Q: Which surface of the target does this nanobody cover? The target is a PemK/MazF family toxin from a type II toxin-antitoxin system of Negativicoccus succinicivorans.

Target: MEIGEWEVWWAFVKFEDSSQIKRRPVLILGTGEIAIIAPLTSHEPRKGYVGEYELRSWQKVGLSKPSVIRLSKKGKINSKYLDCKIGVLPGGDIERIKIVMEFHQL

Starting nanobody: QVQLVETGGGLVQPGGSLKLSCAASGSTSGITAVGWYRQAPGKQRELVATMEGDVPTISEDSVKGRFTISRDNAKNTVYLQMNSLKPEDTAVYYCNALADGGPLRRYWGQGTQVTVSS

A: It covers the target's C-terminal helix, including R96, I99, F103 and H104, and a loop from G48 to G51. Numbering is sequential along each chain, not an antibody scheme. All structures and binding effects here are computed, not measured.

Q: What happens with V34->L in the binder's CDR1, E52->N in CDR2 and L104->Q in CDR3?

A: The design badly underperforms the start in silico, with no reliable pose. Originally, binder V34 grazes target F103, binder E52 hydrogen-bonds to target G51's backbone, and binder L104 rests against target R96 and I99. No single mutation can be blamed.

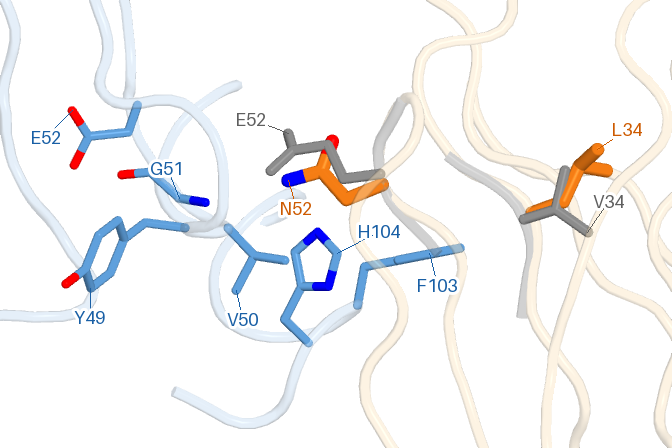
E52->N and V34->L overlaid on the earlier pose near target G51 and F103, with old side chains gray, new ones orange and target residues blue. Only one of the repeated predictions is pictured each time, with dashes for its possible hydrogen bonds; only those that persist from model to model count as bonds in the text.

Q: And N96->T, at the base of CDR3?

A: The modelled interface improves greatly, making this the working design. Both side chains contact target F103, but threonine's methyl group may suit the ring better. Binder L98 gains contact with target V100, while binder R106 loses its salt bridge to target E102.

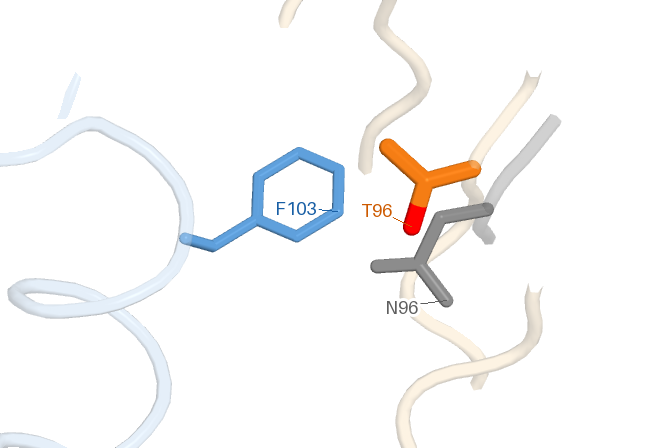
N96->T beside target F103.

Q: What about adding A33->Y in CDR1?

A: It is predicted to be tolerated, without clear benefit, and is not kept. Alanine contacts target F103; tyrosine also reaches V100 and H104. Binder E52 gains a hydrogen bond to target H104, but binder Y37 loses one to target F103's backbone, so gains and losses may cancel.

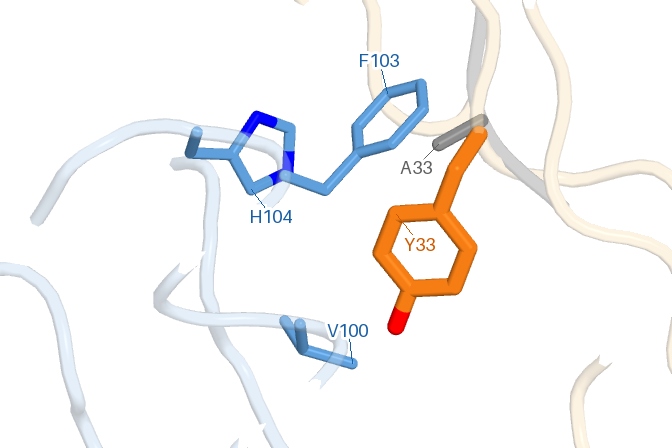
A33->Y against target V100, F103 and H104.

Q: How do T96->E, D100->S and G102->P in CDR3 fare?

A: They are predicted to be severely damaging, and no dependable pose emerges. Glutamate would put charge beside target F103, serine cannot keep the salt bridge to target R96, and proline may disturb glycine's backbone hydrogen bond to that arginine.

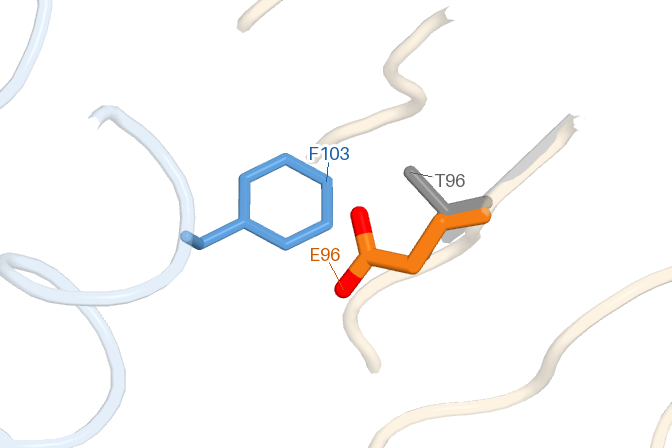
T96->E overlaid on the earlier pose beside target F103.

Q: And V34->I and G35->D in CDR1, with T96->P?

A: The modelled interface deteriorates sharply, leaving the binder's placement uncertain. All three original residues lie by target F103, where aspartate may bury a charge and proline may distort the binder's strand.

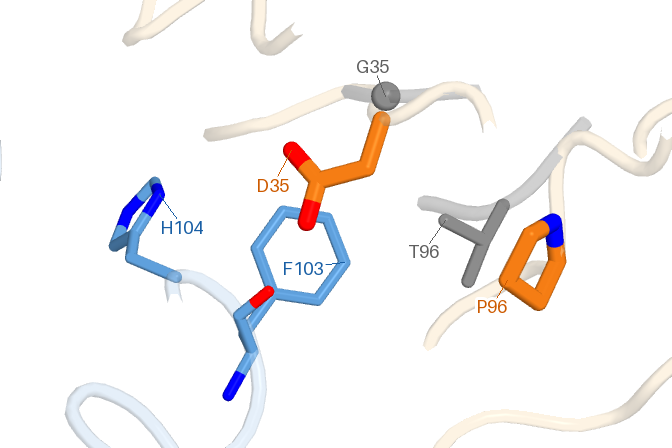
G35->D and T96->P on the earlier pose, near target F103 and H104.

Q: What if A33->Y comes with T50->N in CDR2 and L104->S?

A: This design underperforms heavily in silico and has no convincing pose. Tyrosine alone is tolerated, so suspicion falls on replacing binder T50, which hydrogen-bonds to target H104, or binder L104, which covers target R96 and I99.

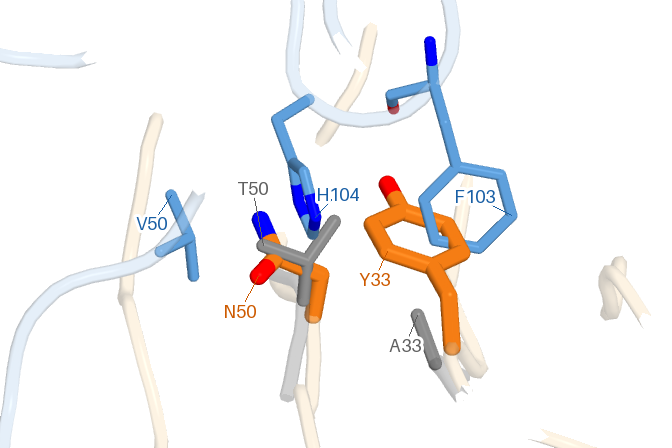
A33->Y and T50->N on the earlier pose, near target V50, F103 and H104.

Q: How about E52->D, G102->D and R106->H?

A: Together they are predicted to be damaging. Binder D102 forms salt bridges with target R56 and R96, and histidine keeps arginine's contact with target F103. However, the shorter binder D52 loses the hydrogen bond to target G51, which may outweigh the new charge pairs.

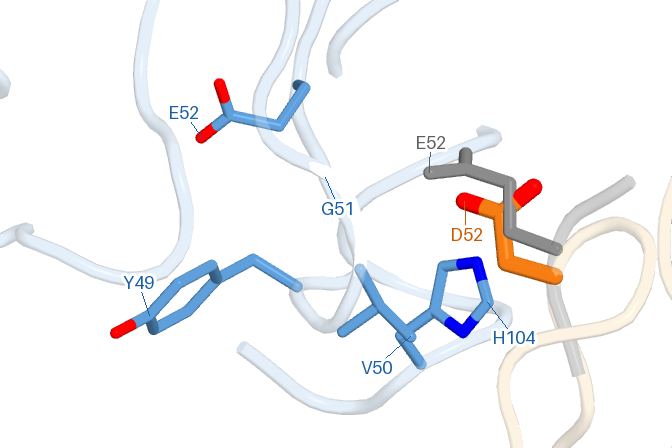
E52->D near target V50, G51 and H104.

Q: And G30->S, V34->A and G101->D?

A: The design performs about the same in silico and is not adopted. Binder positions 30 and 101 make no lasting target contact before or after, and position 34 still only brushes target F103.

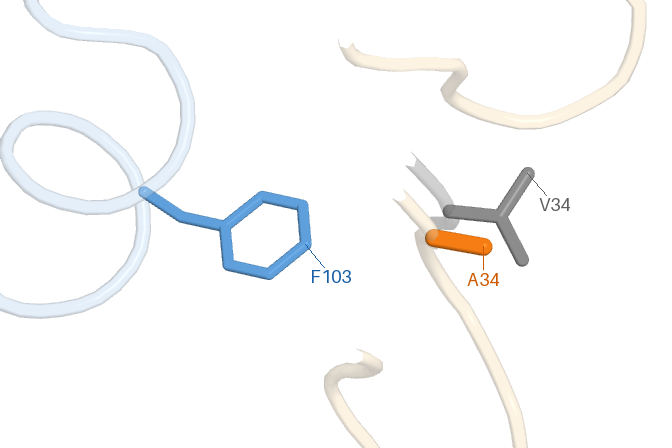
V34->A near target F103.

Q: What does A33->Y do alongside A97->L and G101->F in CDR3?

A: The combination is predicted to be advantageous and joins T96 in the working design. Tyrosine again spans target V100, F103 and H104, and binder E52 gains its hydrogen bond to that histidine. Since tyrosine alone is neutral, one or both companions seem to matter, though contacts do not show how: binder position 97 still only skims target F103, and 101 has no steady partner.

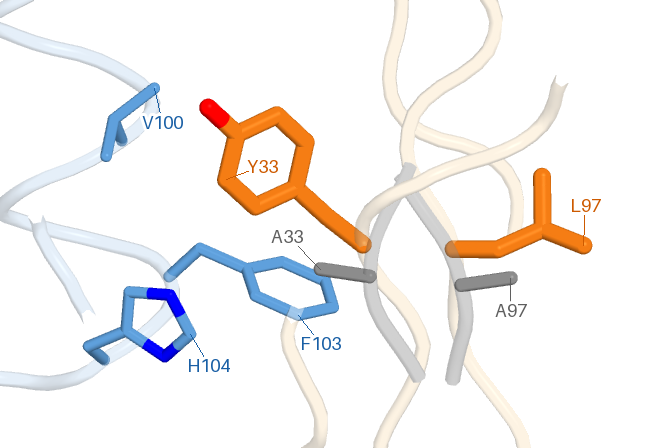
A33->Y and A97->L by target V100, F103 and H104.

Q: From there, what about V34->I, G35->A and R106->Y?

A: The modelled interface deteriorates greatly, with no trustworthy pose. All three original residues border target F103, so added bulk might crowd its ring.

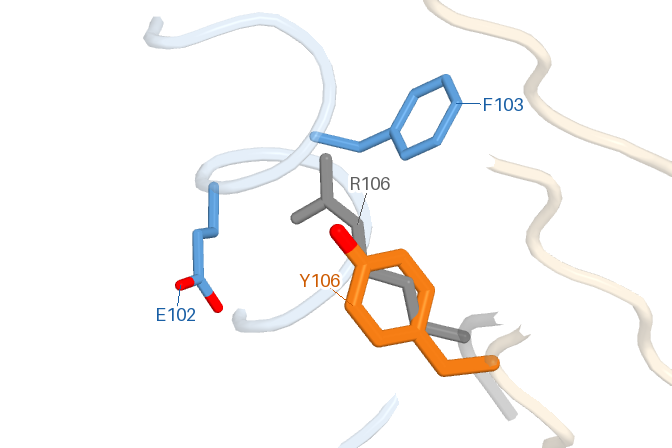
R106->Y on the earlier pose, beside target E102 and F103.

Q: And the reversal T96->N alone?

A: It is predicted to be highly damaging. Threonine sits against target F103, whereas asparagine now yields no reliable pose, although it contacts that ring in the starting design. Both directions of this swap therefore favor threonine.

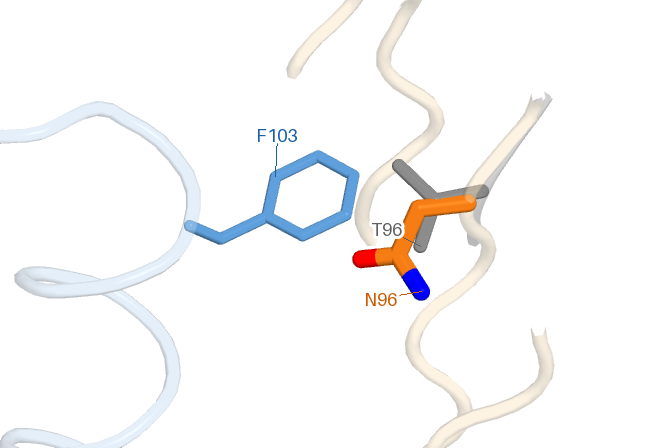
T96->N overlaid on the earlier pose at target F103.

Q: How do Y33->G, D100->T and L104->Y compare?

A: They underperform the working design in silico. Glycine gives up tyrosine's broad packing, and threonine loses the salt bridge to target R96. Binder Y104 adds target V100 to leucine's contacts, apparently too little to compensate.

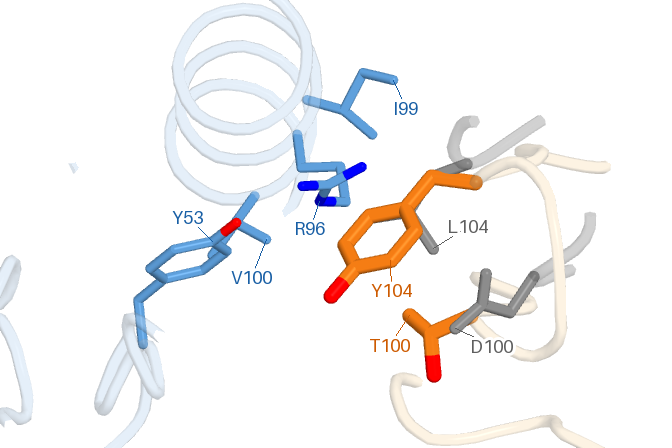
L104->Y and D100->T near target R96, I99 and V100.

Q: What of G35->N, V55->M in CDR2 and L98->P?

A: The predicted damage is large, and the pose is unresolved. Binder G35 lies near target F103, binder V55 against the target loop, and binder L98 across target I99 and F103. Crowding or a proline-distorted CDR3 could be responsible.

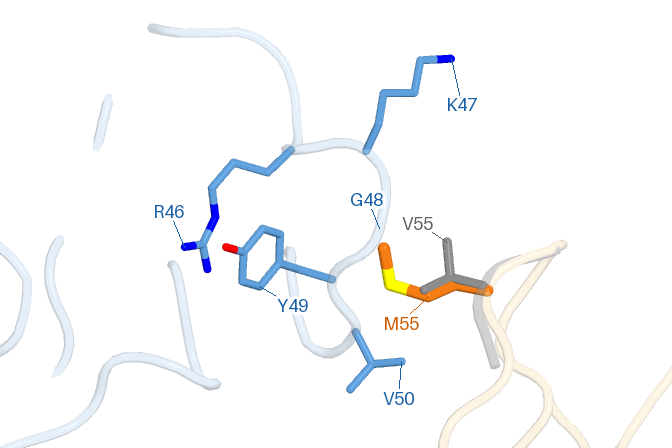
V55->M on the earlier pose, by target G48, Y49 and V50.

Q: And Y33->W, G102->R and L104->V?

A: The design underperforms by a wide margin in silico and cannot be placed confidently. Tryptophan may overfill tyrosine's site, arginine may repel target R96, and valine may fall short of target I99.

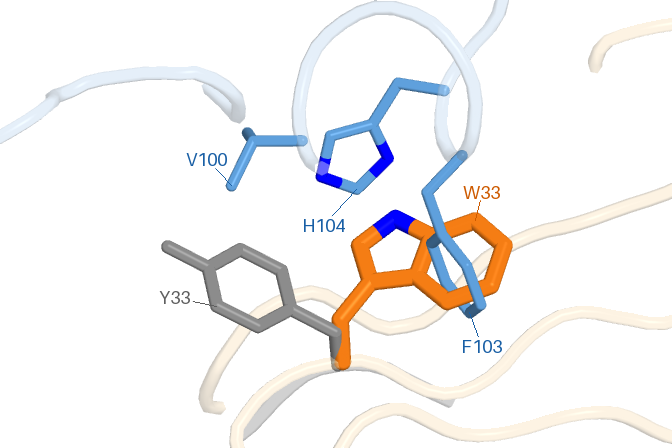
Y33->W on the earlier pose, against target V100, F103 and H104.

Q: Suppose Y33->W comes with M51->L and V55->I in CDR2?

A: The modelled interface again deteriorates severely, without a credible pose. Binder M51 only grazes target H104, while binder V55 fits against the target loop. Tryptophan is a recurring suspect, but no design isolates it.

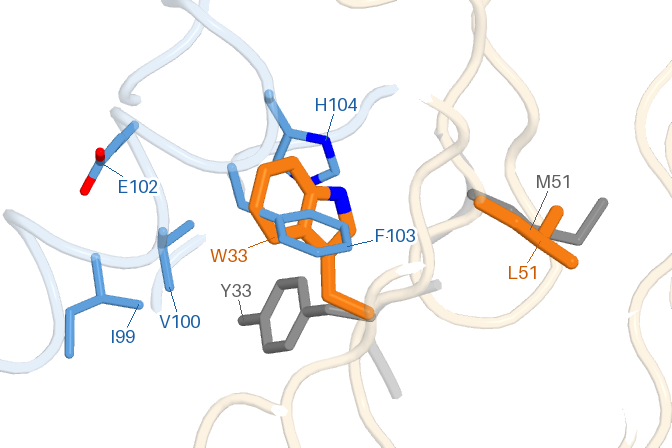
Y33->W and M51->L on the earlier pose, near target V100, F103 and H104.

Q: What does binder E52->M do alone?

A: It is predicted to be very damaging. Glutamate contacts target V50 and hydrogen-bonds to target H104 and the G51 backbone; methionine holds no steady contact. Binder V55 also loses the target loop, suggesting that the carboxylate anchors CDR2 there. New framework contacts with target E102 and Q105 do not make up for it.

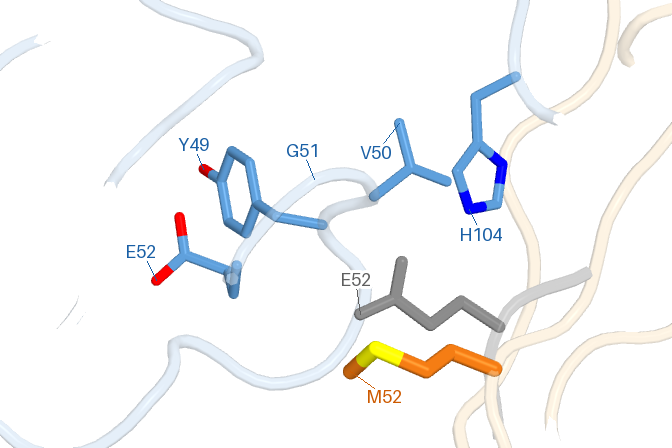
E52->M near target V50, G51 and H104.

Q: How about Y33->A, L97->A and R105->L?

A: This design underperforms in silico. Binder A33 retains only target F103, and binder E52 loses its hydrogen bond to target H104, plausibly explaining the decline. Binder positions 97 and 105 have little or no target contact either way.

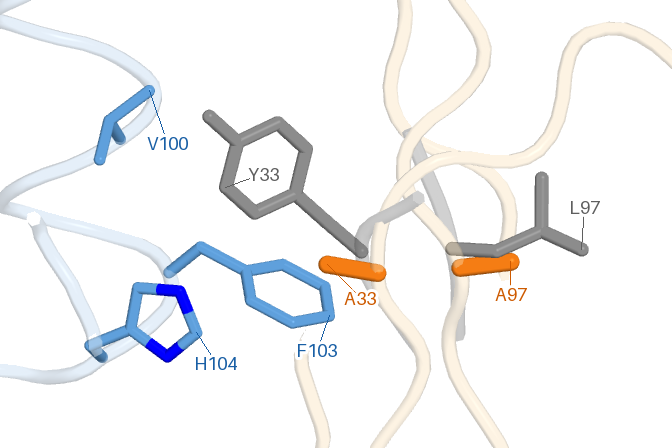
Y33->A and L97->A by target V100, F103 and H104.

Q: And Y33->M, V34->A and G102->P?

A: The modelled interface deteriorates steeply. Methionine keeps tyrosine's packing partners, and V34->A appears in an earlier neutral design. Proline loses the backbone hydrogen bond to target R96, making it a plausible but unproven cause.

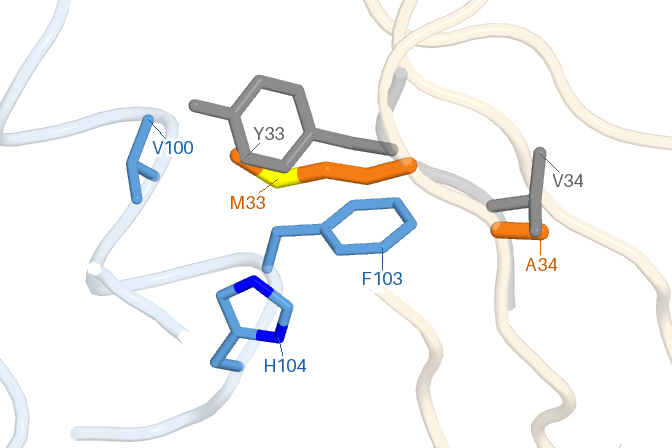
Y33->M and V34->A by target V100, F103 and H104.

Q: What happens with L97->I, L98->G and D100->L?

A: They are predicted to be strongly damaging, leaving no settled pose. Glycine removes the side chain covering target I99 and F103, and leucine cannot replace aspartate's salt bridge to target R96. Either loss could contribute.

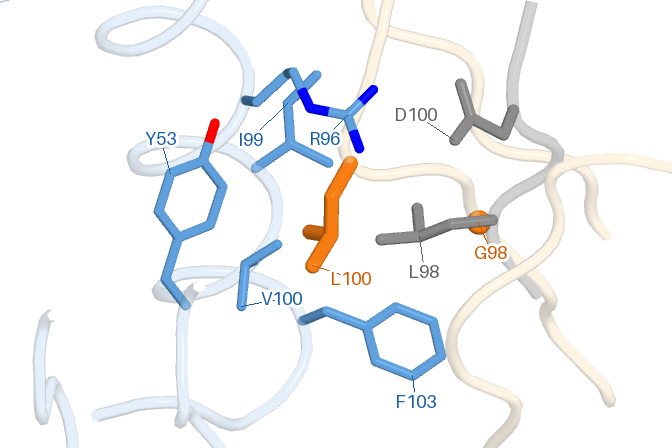
D100->L and L98->G on the earlier pose, near target R96, I99 and F103.

Q: Which design is best overall?

A: The one carrying A33->Y, N96->T, A97->L and G101->F. It far outperforms the start in silico, though its predicted interface is only moderately confident.

Its sequence: QVQLVETGGGLVQPGGSLKLSCAASGSTSGITYVGWYRQAPGKQRELVATMEGDVPTISEDSVKGRFTISRDNAKNTVYLQMNSLKPEDTAVYYCTLLADFGPLRRYWGQGTQVTVSS

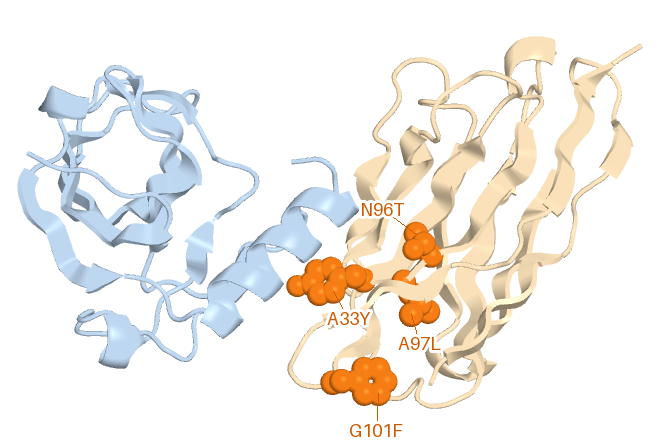
The final complex, with the target pale blue, the binder pale orange and side chains that differ from the start as orange spheres.

Q: What does this target want from a binder?

A: The predictions favor close, largely nonpolar packing around target F103, from binder T96, L98 and Y33. They also favor glutamate at binder position 52, long enough to hydrogen-bond to both target G51 and H104, with binder T50 and V55 alongside. Single mutations support binder T96 and E52 most directly.

Combined mutations suggest meeting target R96 with an acid at binder position 100, glycine at 102 and leucine at 104. The predictions disfavor asparagine at binder position 96 and methionine at 52 and, less certainly, new CDR3 prolines, tryptophan at 33 and anything larger than glycine at 35.